The target was a helix-turn-helix domain-containing protein from Oxalobacteraceae.

Target sequence: MDDEVMAVLIGLLEALWRIEAAQPGKPCSLAKLSKQSQRPMSVLRRQLLMLVEAGWVELSLDEGGITGSVRLSAAGLRLTGELFT

Starting minibinder: MSVKELIEEIKKLIDELEKKPNDSEIIAKLDKKIKELANKFGIDYEELAEILSKAAKKGDKLYAKLRLYFIFAALEKGDIEKVKKLGEEYAKSQ

In silico complex, binder last:
């Protein structure tokens, strides 16, 4: 259970890390991330909010609060560098 | 030394310990920094050490690292209630 949550969050952080490496400084759309990760938008948003609370992710929601974009914060960039390199 | 600086030192020592498991000098330095961190928040050293130990417990190396980093993030915010809650969650998963 706990390891399952950690695996999910690590996978999400790794996806964000790879996106940042490919297109530095460019936010990723939630719709794209939802499709690529095969995660329903509601599940993805809850997982991202855990990372926002930790200060690792910056989430920008569009009008309506359903779609938006996401990027690693400065702390998230340091974290993902420490985890994946 | 600030909380953030203590946490960064602890992270470095944990990385060093991964390369040299059971190195008594690294273990002693790590223990000292954990004591300093506990003193900064006025919390029990043994309680904090147990929380960190449970987070770092066996299993996938990346999972343990992420568990530790959630605790460190809460400590940097001064959210001791969150630190203890995380410790309880990690203890339950054993």
């Amino acid at each position: 259970m706990d390891d399952e949550v950690m695996a999910v969050l690590i996978g999400l952080l790794e996806a964000l890390w790879r996106i940042e490496a490919a297109q530095p400084g460019k936010p990723c759309s939630l719709a794209k991330l939802s499709k690529q990760s095969q995660r329903p938008m509601s599940v993805l948003r809850r997982q991202l909010l855990m990372l926002v609370e930790a200060g690792w992710v910056e989430l920008s929601l569009d009008e309506g609060g359903i779609t938006g974009s996401v990027r690693l914060s400065a702390a998230g960039l340091r974290l993902t560098g420490e985890l994946f390199t | 030394m600030s909380v953030k600086e203590l946490i960064e030192e602890i992270k470095k020592l944990i990385d060093e310990l991964e390369k040299k498991p059971n190195d008594s000098e690294i273990i002693a330095k790590l223990d000292k920094k954990i004591k300093e961190l506990a003193n900064k928040f006025g919390i029990d050293y043994e309680e904090l050490a147990e929380i960190l130990s449970k987070a770092a417990k066996k299993g996938d190396k990346l999972y343990a690292k992420l568990r530790l980093y959630f605790i460190f993030a809460a400590l940097e915010k001064g959210d001791i209630e969150k630190v203890k809650k995380l410790g309880e969650e990690y203890a339950k998963s054993q």

All structures here were modelled, and the binding outcomes are predictions drawn from them, not measurements.

The first round, L62Y/L66G/R67Q, was predicted to weaken binding greatly. On binder helix 4, Leu62 had rested against target Ile10 and Leu83, Leu66 against Met6, Ile10, Leu13 and Trp56, while Arg67 formed a salt bridge with target Asp3. The variant could not be placed reliably. Glycine removes a hydrophobic side chain and destabilizes helices, making it a plausible culprit.

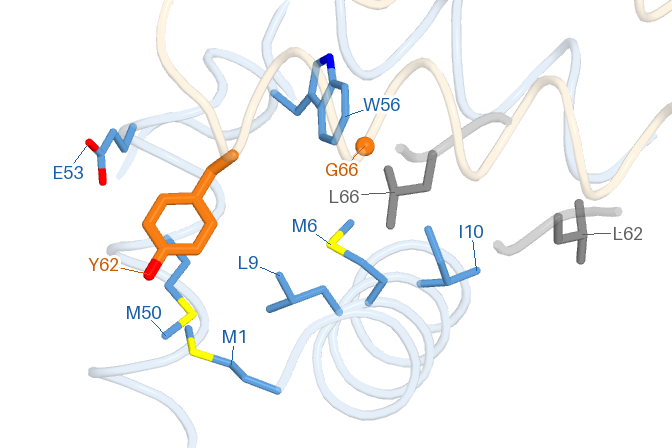
L66G and L62Y near target Met6, Ile10 and Trp56, with old side chains gray, new ones orange and target residues blue. Only one of the repeated predictions is pictured each time, with dashes for its possible hydrogen bonds; the text counts only contacts that most of the models share.

With L66I/Y69F/K77L, computed binding again fell far below the starting design's. Binder Tyr69 had lain against target Trp56 and Leu79 and hydrogen-bonded to Glu82; binder Lys77 had bonded to the target's Glu53 backbone. Neither replacement side chain can hydrogen-bond, and isoleucine branches differently from leucine, but no dependable pose emerged to show what mattered.

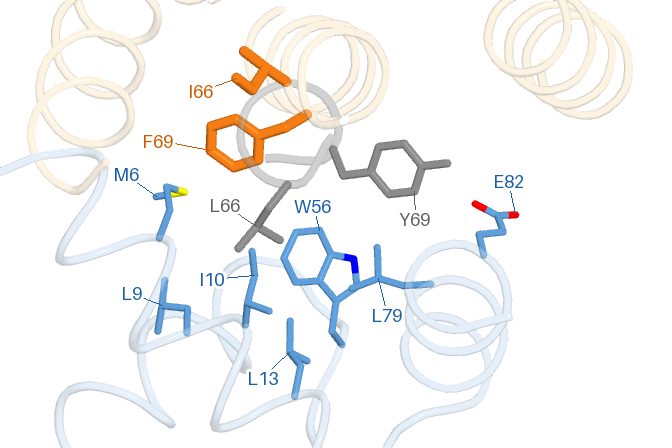
L66I and Y69F laid onto the earlier pose, near target Met6, Trp56 and Glu82.

Y63F/L66Y/Y69R was far inferior by the score, and its placement was uncertain. Binder Tyr63 had covered target Asp3, Met6, Ala7 and Ile10, as phenylalanine should also be able to do. I would sooner suspect the bulky tyrosine at 66 or the charge at 69.

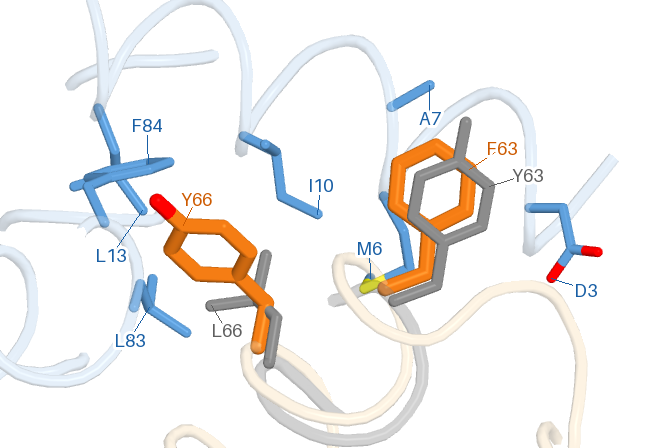
Y63F and L66Y laid onto the earlier pose, near target Asp3, Met6 and Ile10.

Predicted affinity fell steeply with K11I/K65A/K77R. Binder Lys11, on helix 1, had only grazed target Glu82, whereas Lys65 leaned on target Leu83. Alanine may have been too short to replace lysine's aliphatic stem, though there was no trustworthy complex to inspect.

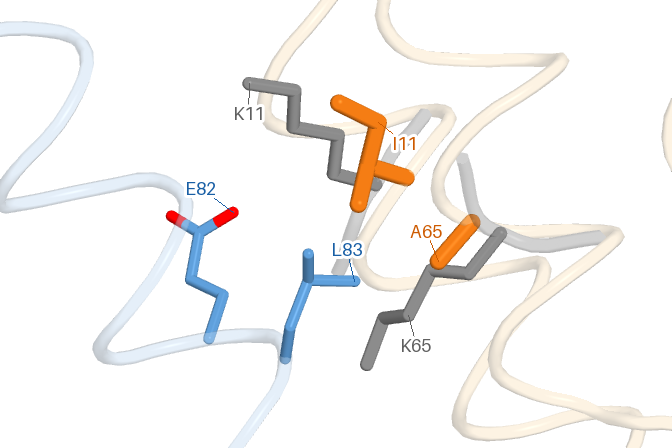
K65A and K11I laid onto the earlier pose, beside target Glu82 and Leu83.

K11V/L62H/L66F made the binder much less likely to bind, by the model. Both leucines flanking target Ile10 became rings, and no convincing pose remained. Flat, rigid side chains may have fitted this aliphatic surface poorly.

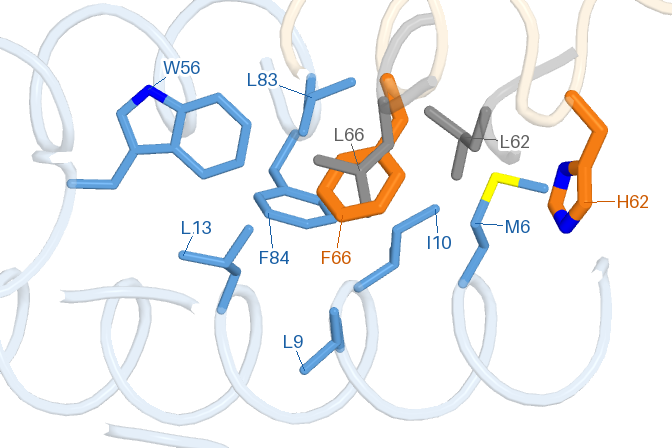
L66F and L62H near target Ile10, Trp56 and Leu83.

Y69K/Y90K/S93P sent computed binding sharply down. Binder Lys69 still touched target Trp56 and Leu79 and formed a salt bridge with Glu82. Binder Lys90, on helix 5, paired with target Asp2, while Pro93 lost serine's contact with that residue. The contacts do not readily explain the drop, although salt bridges often fail to repay the cost of stripping water from their charges.

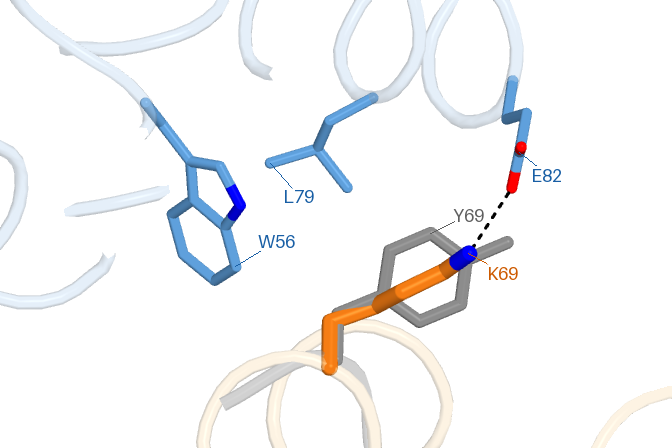
Y69K beside target Trp56, Leu79 and Glu82.

The next round, Y63F/L66V/F70V, was far inferior to the starting design by the score. Binder Phe70 had nestled among target Met6, Leu9, Ala54 and Trp56, next to binder Leu66. Shrinking both to valine probably left this hydrophobic patch underfilled; the model settled on no reliable arrangement.

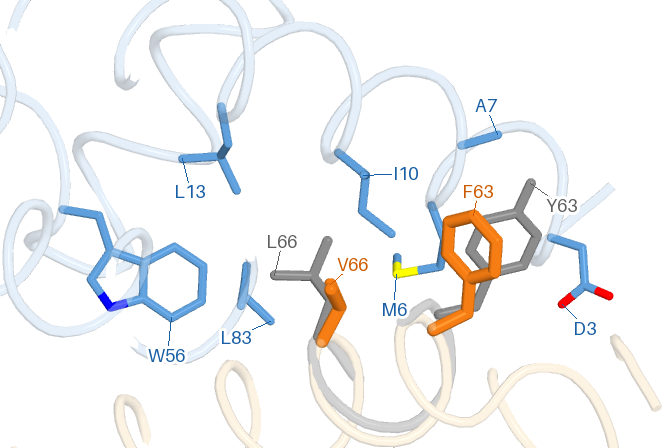
Y63F and L66V laid onto the earlier pose, near target Met6, Ile10 and Trp56.

Y63R/L66Y/F70L was predicted to weaken binding severely. It added charge at 63, bulk and a hydroxyl at 66, and removed the ring at 70, all around target Met6. With the pose uncertain, the blame could not be divided.

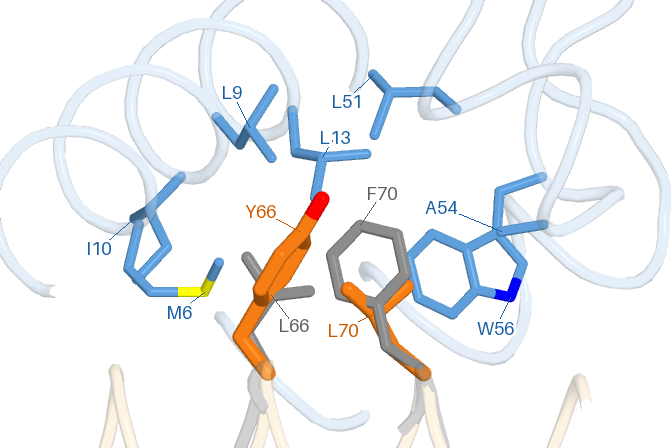
L66Y and F70L laid onto the earlier pose, near target Met6, Leu9 and Trp56.

For Y63K/F70V/S93Y, predicted affinity plunged. The binder gave up both aromatic rings that had lain on target Met6, and the loop serine by target Asp2 became much larger. Lost hydrophobic coverage seemed a likely cause, but no credible pose confirmed it.

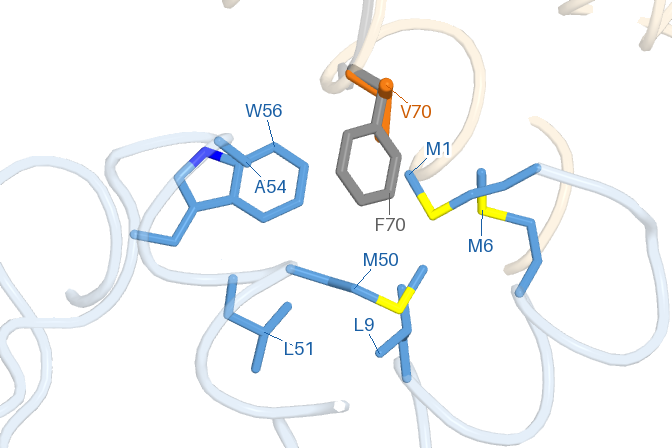
F70V near target Met6, Leu9, Ala54 and Trp56.

Computed binding went far down with Y63F/K65R/R67E, so the starting design remained the running best. In the binder, Phe63 kept tyrosine's contacts, but Arg65 only brushed target Glu82 and Leu83, and Glu67 put a negative charge beside target Asp3, formerly a salt-bridge partner. Contacts with target Leu13 and Asp2 also disappeared. The charge reversal was the likeliest cause, though it was not tested alone.

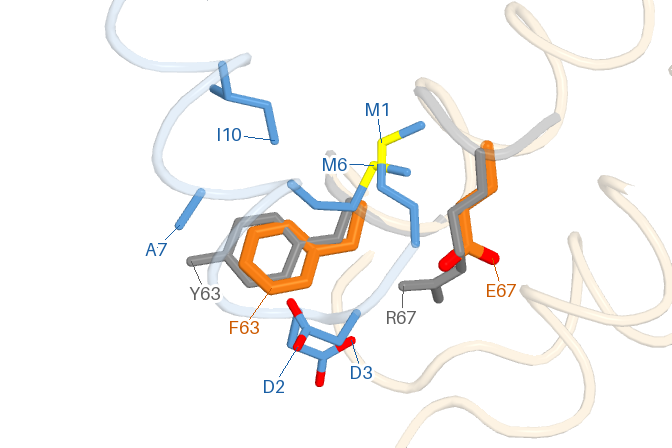
Y63F and R67E near target Asp3, Met6 and Ile10.

With L62K/Y63I/Y69F/V83A, predicted affinity rose, and all four substitutions entered the running best. Binder Lys62 retained target Ile10 and Leu83 and reached Phe84, presumably using its long stem. Binder Ile63 kept target Asp3, Met6 and Ile10 but released Ala7, and binder Phe69 held tyrosine's packing without the hydrogen bond to target Glu82, which was evidently dispensable. On binder helix 5, Ala83 made no lasting contact, while Tyr90 now met target Met6. The wider hydrophobic coverage may have outweighed a lost contact with target Leu13 and the approach of binder Asp15 to target Glu82.

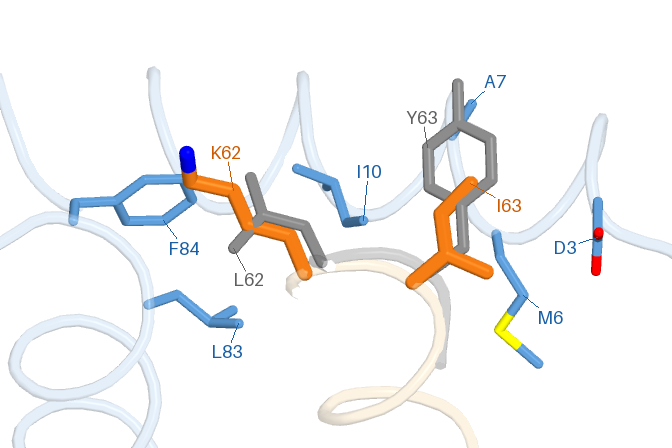
Y63I and L62K near target Met6, Ile10, Leu83 and Phe84.

I63A/E89V/S93I was far inferior to this new running best by the score. Binder Ala63 scarcely reached target Met6 and Ile10, and Val89 lost glutamate's hydrogen bond to the backbone of target Met1; Ile93 still touched target Asp2. Binder Lys62 and Tyr90 also came away from target Leu83 and Met6, respectively. Too little bulk at 63, the missing bond, or both could account for the result.

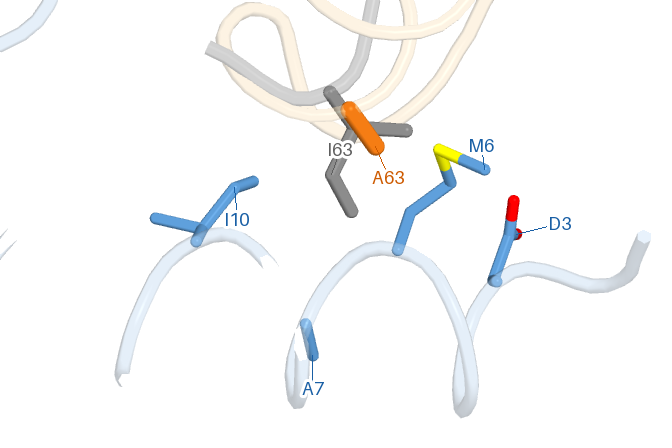
I63A beside target Asp3, Met6, Ala7 and Ile10.

K19E/S24K/Y90F was predicted to strengthen binding and was carried forward. Binder positions 19 and 24 had no persistent target contact before or after, whereas Phe90 touched target Met1 as well as Met6. A ring without a hydroxyl may suit these methionines better. Elsewhere, binder Phe69 replaced Lys62 against target Leu83, and binder Glu8 replaced Asp15 near target Glu82, so the gain cannot be assigned to Phe90 alone.

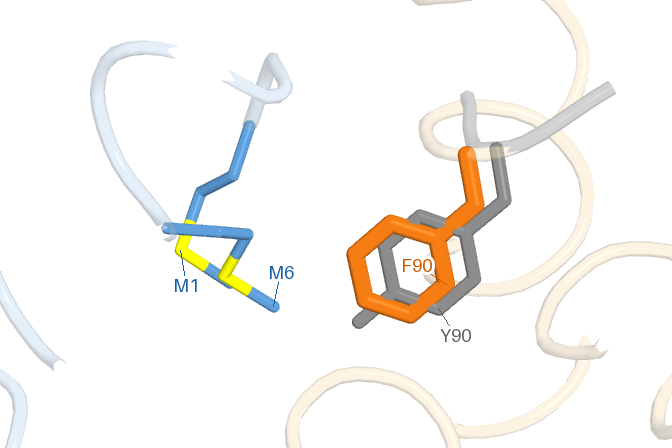
Y90F beside target Met1 and Met6.

After K62L/I63K/F70M, the design was much less likely to bind, by the model. Binder Leu62 exchanged target Phe84 for Leu83, and Lys63 added target Ala7. Binder Met70 kept target Met6 and Trp56 but lost Met1, Leu9 and Ala54, and the hydrogen bond from binder Glu89 vanished. That pointed to the missing ring, consistent with the other replacements of Phe70.

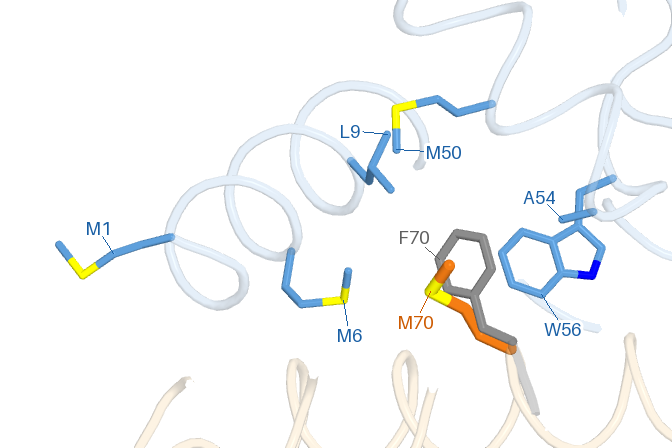
F70M near target Met1, Met6, Leu9, Ala54 and Trp56.

Computed binding went up with D15A/F69S/K77Q, which became the running best. Binder Ser69 touched only target Trp56, giving up Leu79, Glu82 and Leu83, and binder Phe90 lost target Met1. Binder Gln77 preserved the hydrogen bond to the target's Glu53 backbone. These contacts do not explain the gain. Binder Ala15 made no stable contact, but it may have steadied helix 1 or eased repulsion from target Glu82.

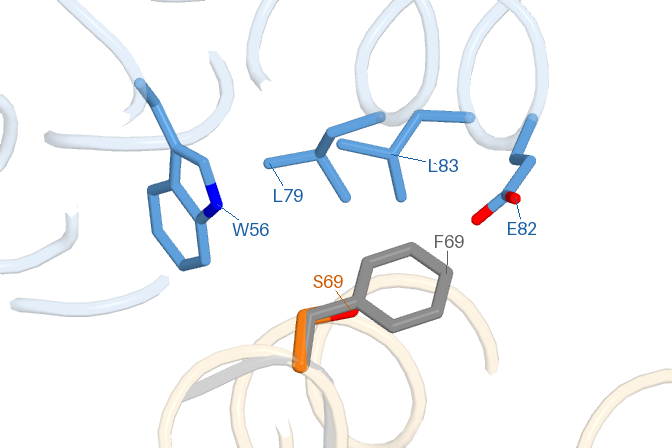
F69S near target Trp56, Leu79, Glu82 and Leu83.

K4E/K24S/A49K left predicted affinity essentially unchanged and was not kept. Replacing binder Lys4 removed a like charge near target Arg78, but none of the new residues engaged the target consistently. Binder Phe90 regained target Met1, while binder Lys65 lost a hydrogen bond to the backbone of target Glu82.

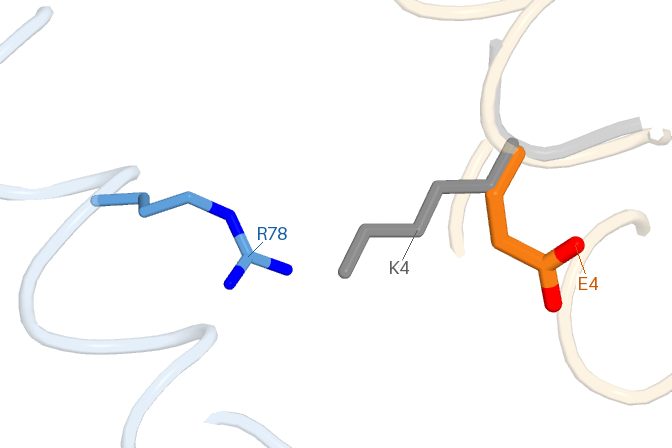
K4E near target Arg78.

K65L/L66S/F70I was predicted to weaken binding drastically and gave no reliable pose. A leucine side chain at binder position 65 cannot bond to the target's Glu82 backbone, and the smaller Ser66 and Ile70 probably left target Met6, Ile10 and Trp56 poorly covered.

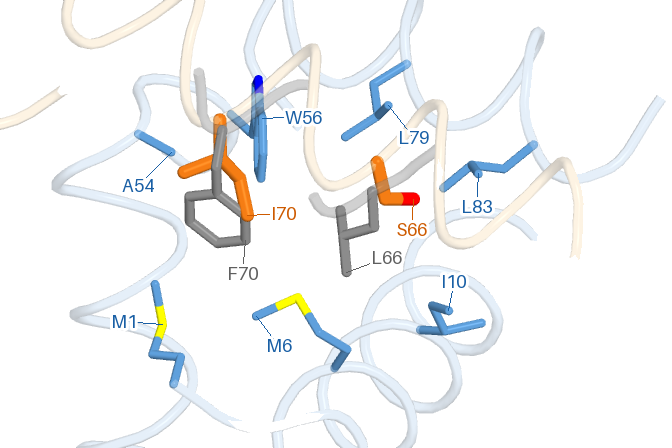
F70I and L66S laid onto the earlier pose, near target Met6, Ile10 and Trp56.

The overall best design therefore carried D15A/K19E/S24K/L62K/Y63I/Y69S/K77Q/V83A/Y90F. It was far superior to the start by the score, and its interface was predicted with confidence.

Final sequence: MSVKELIEEIKKLIAELEEKPNDKEIIAKLDKKIKELANKFGIDYEELAEILSKAAKKGDKKIAKLRLSFIFAALEQGDIEKAKKLGEEFAKSQ

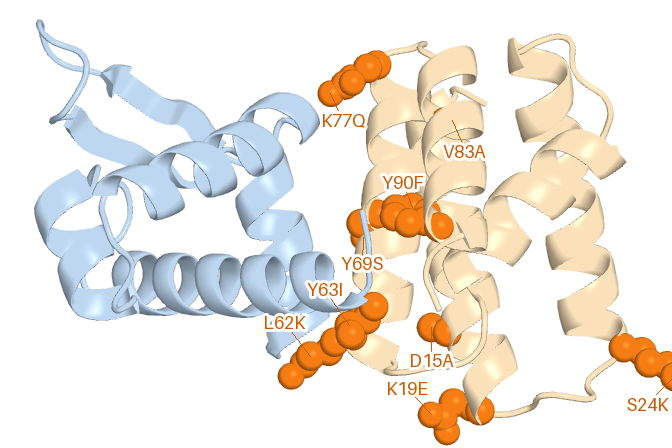
The final complex, with the target pale blue, the binder pale orange and side chains that differ from the start as orange spheres.

Against this target, the predictions favor a helix that covers the hydrophobic patch around target Met6, Ile10 and Trp56. On the binder, that means leucine at 66, phenylalanine at 70 and a substantial nonpolar side chain, such as isoleucine, at 63, flanked by lysine stems at 62 and 65. Around the rim, they favor binder Arg67 and Lys82 pairing with target Asp3 and Glu53, and binder Lys65, Gln77 and Glu89 bonding to the target backbone at Glu82, Glu53 and Met1, respectively. Binder position 69 can be as small as serine, and 90 accommodates phenylalanine.

The predictions argue against reshaping binder residues 66 or 70, shortening 63 to alanine, placing positive charge at 63 or 69, or setting an acid opposite target Asp3. Because every round combined substitutions, each of these preferences remains an inference.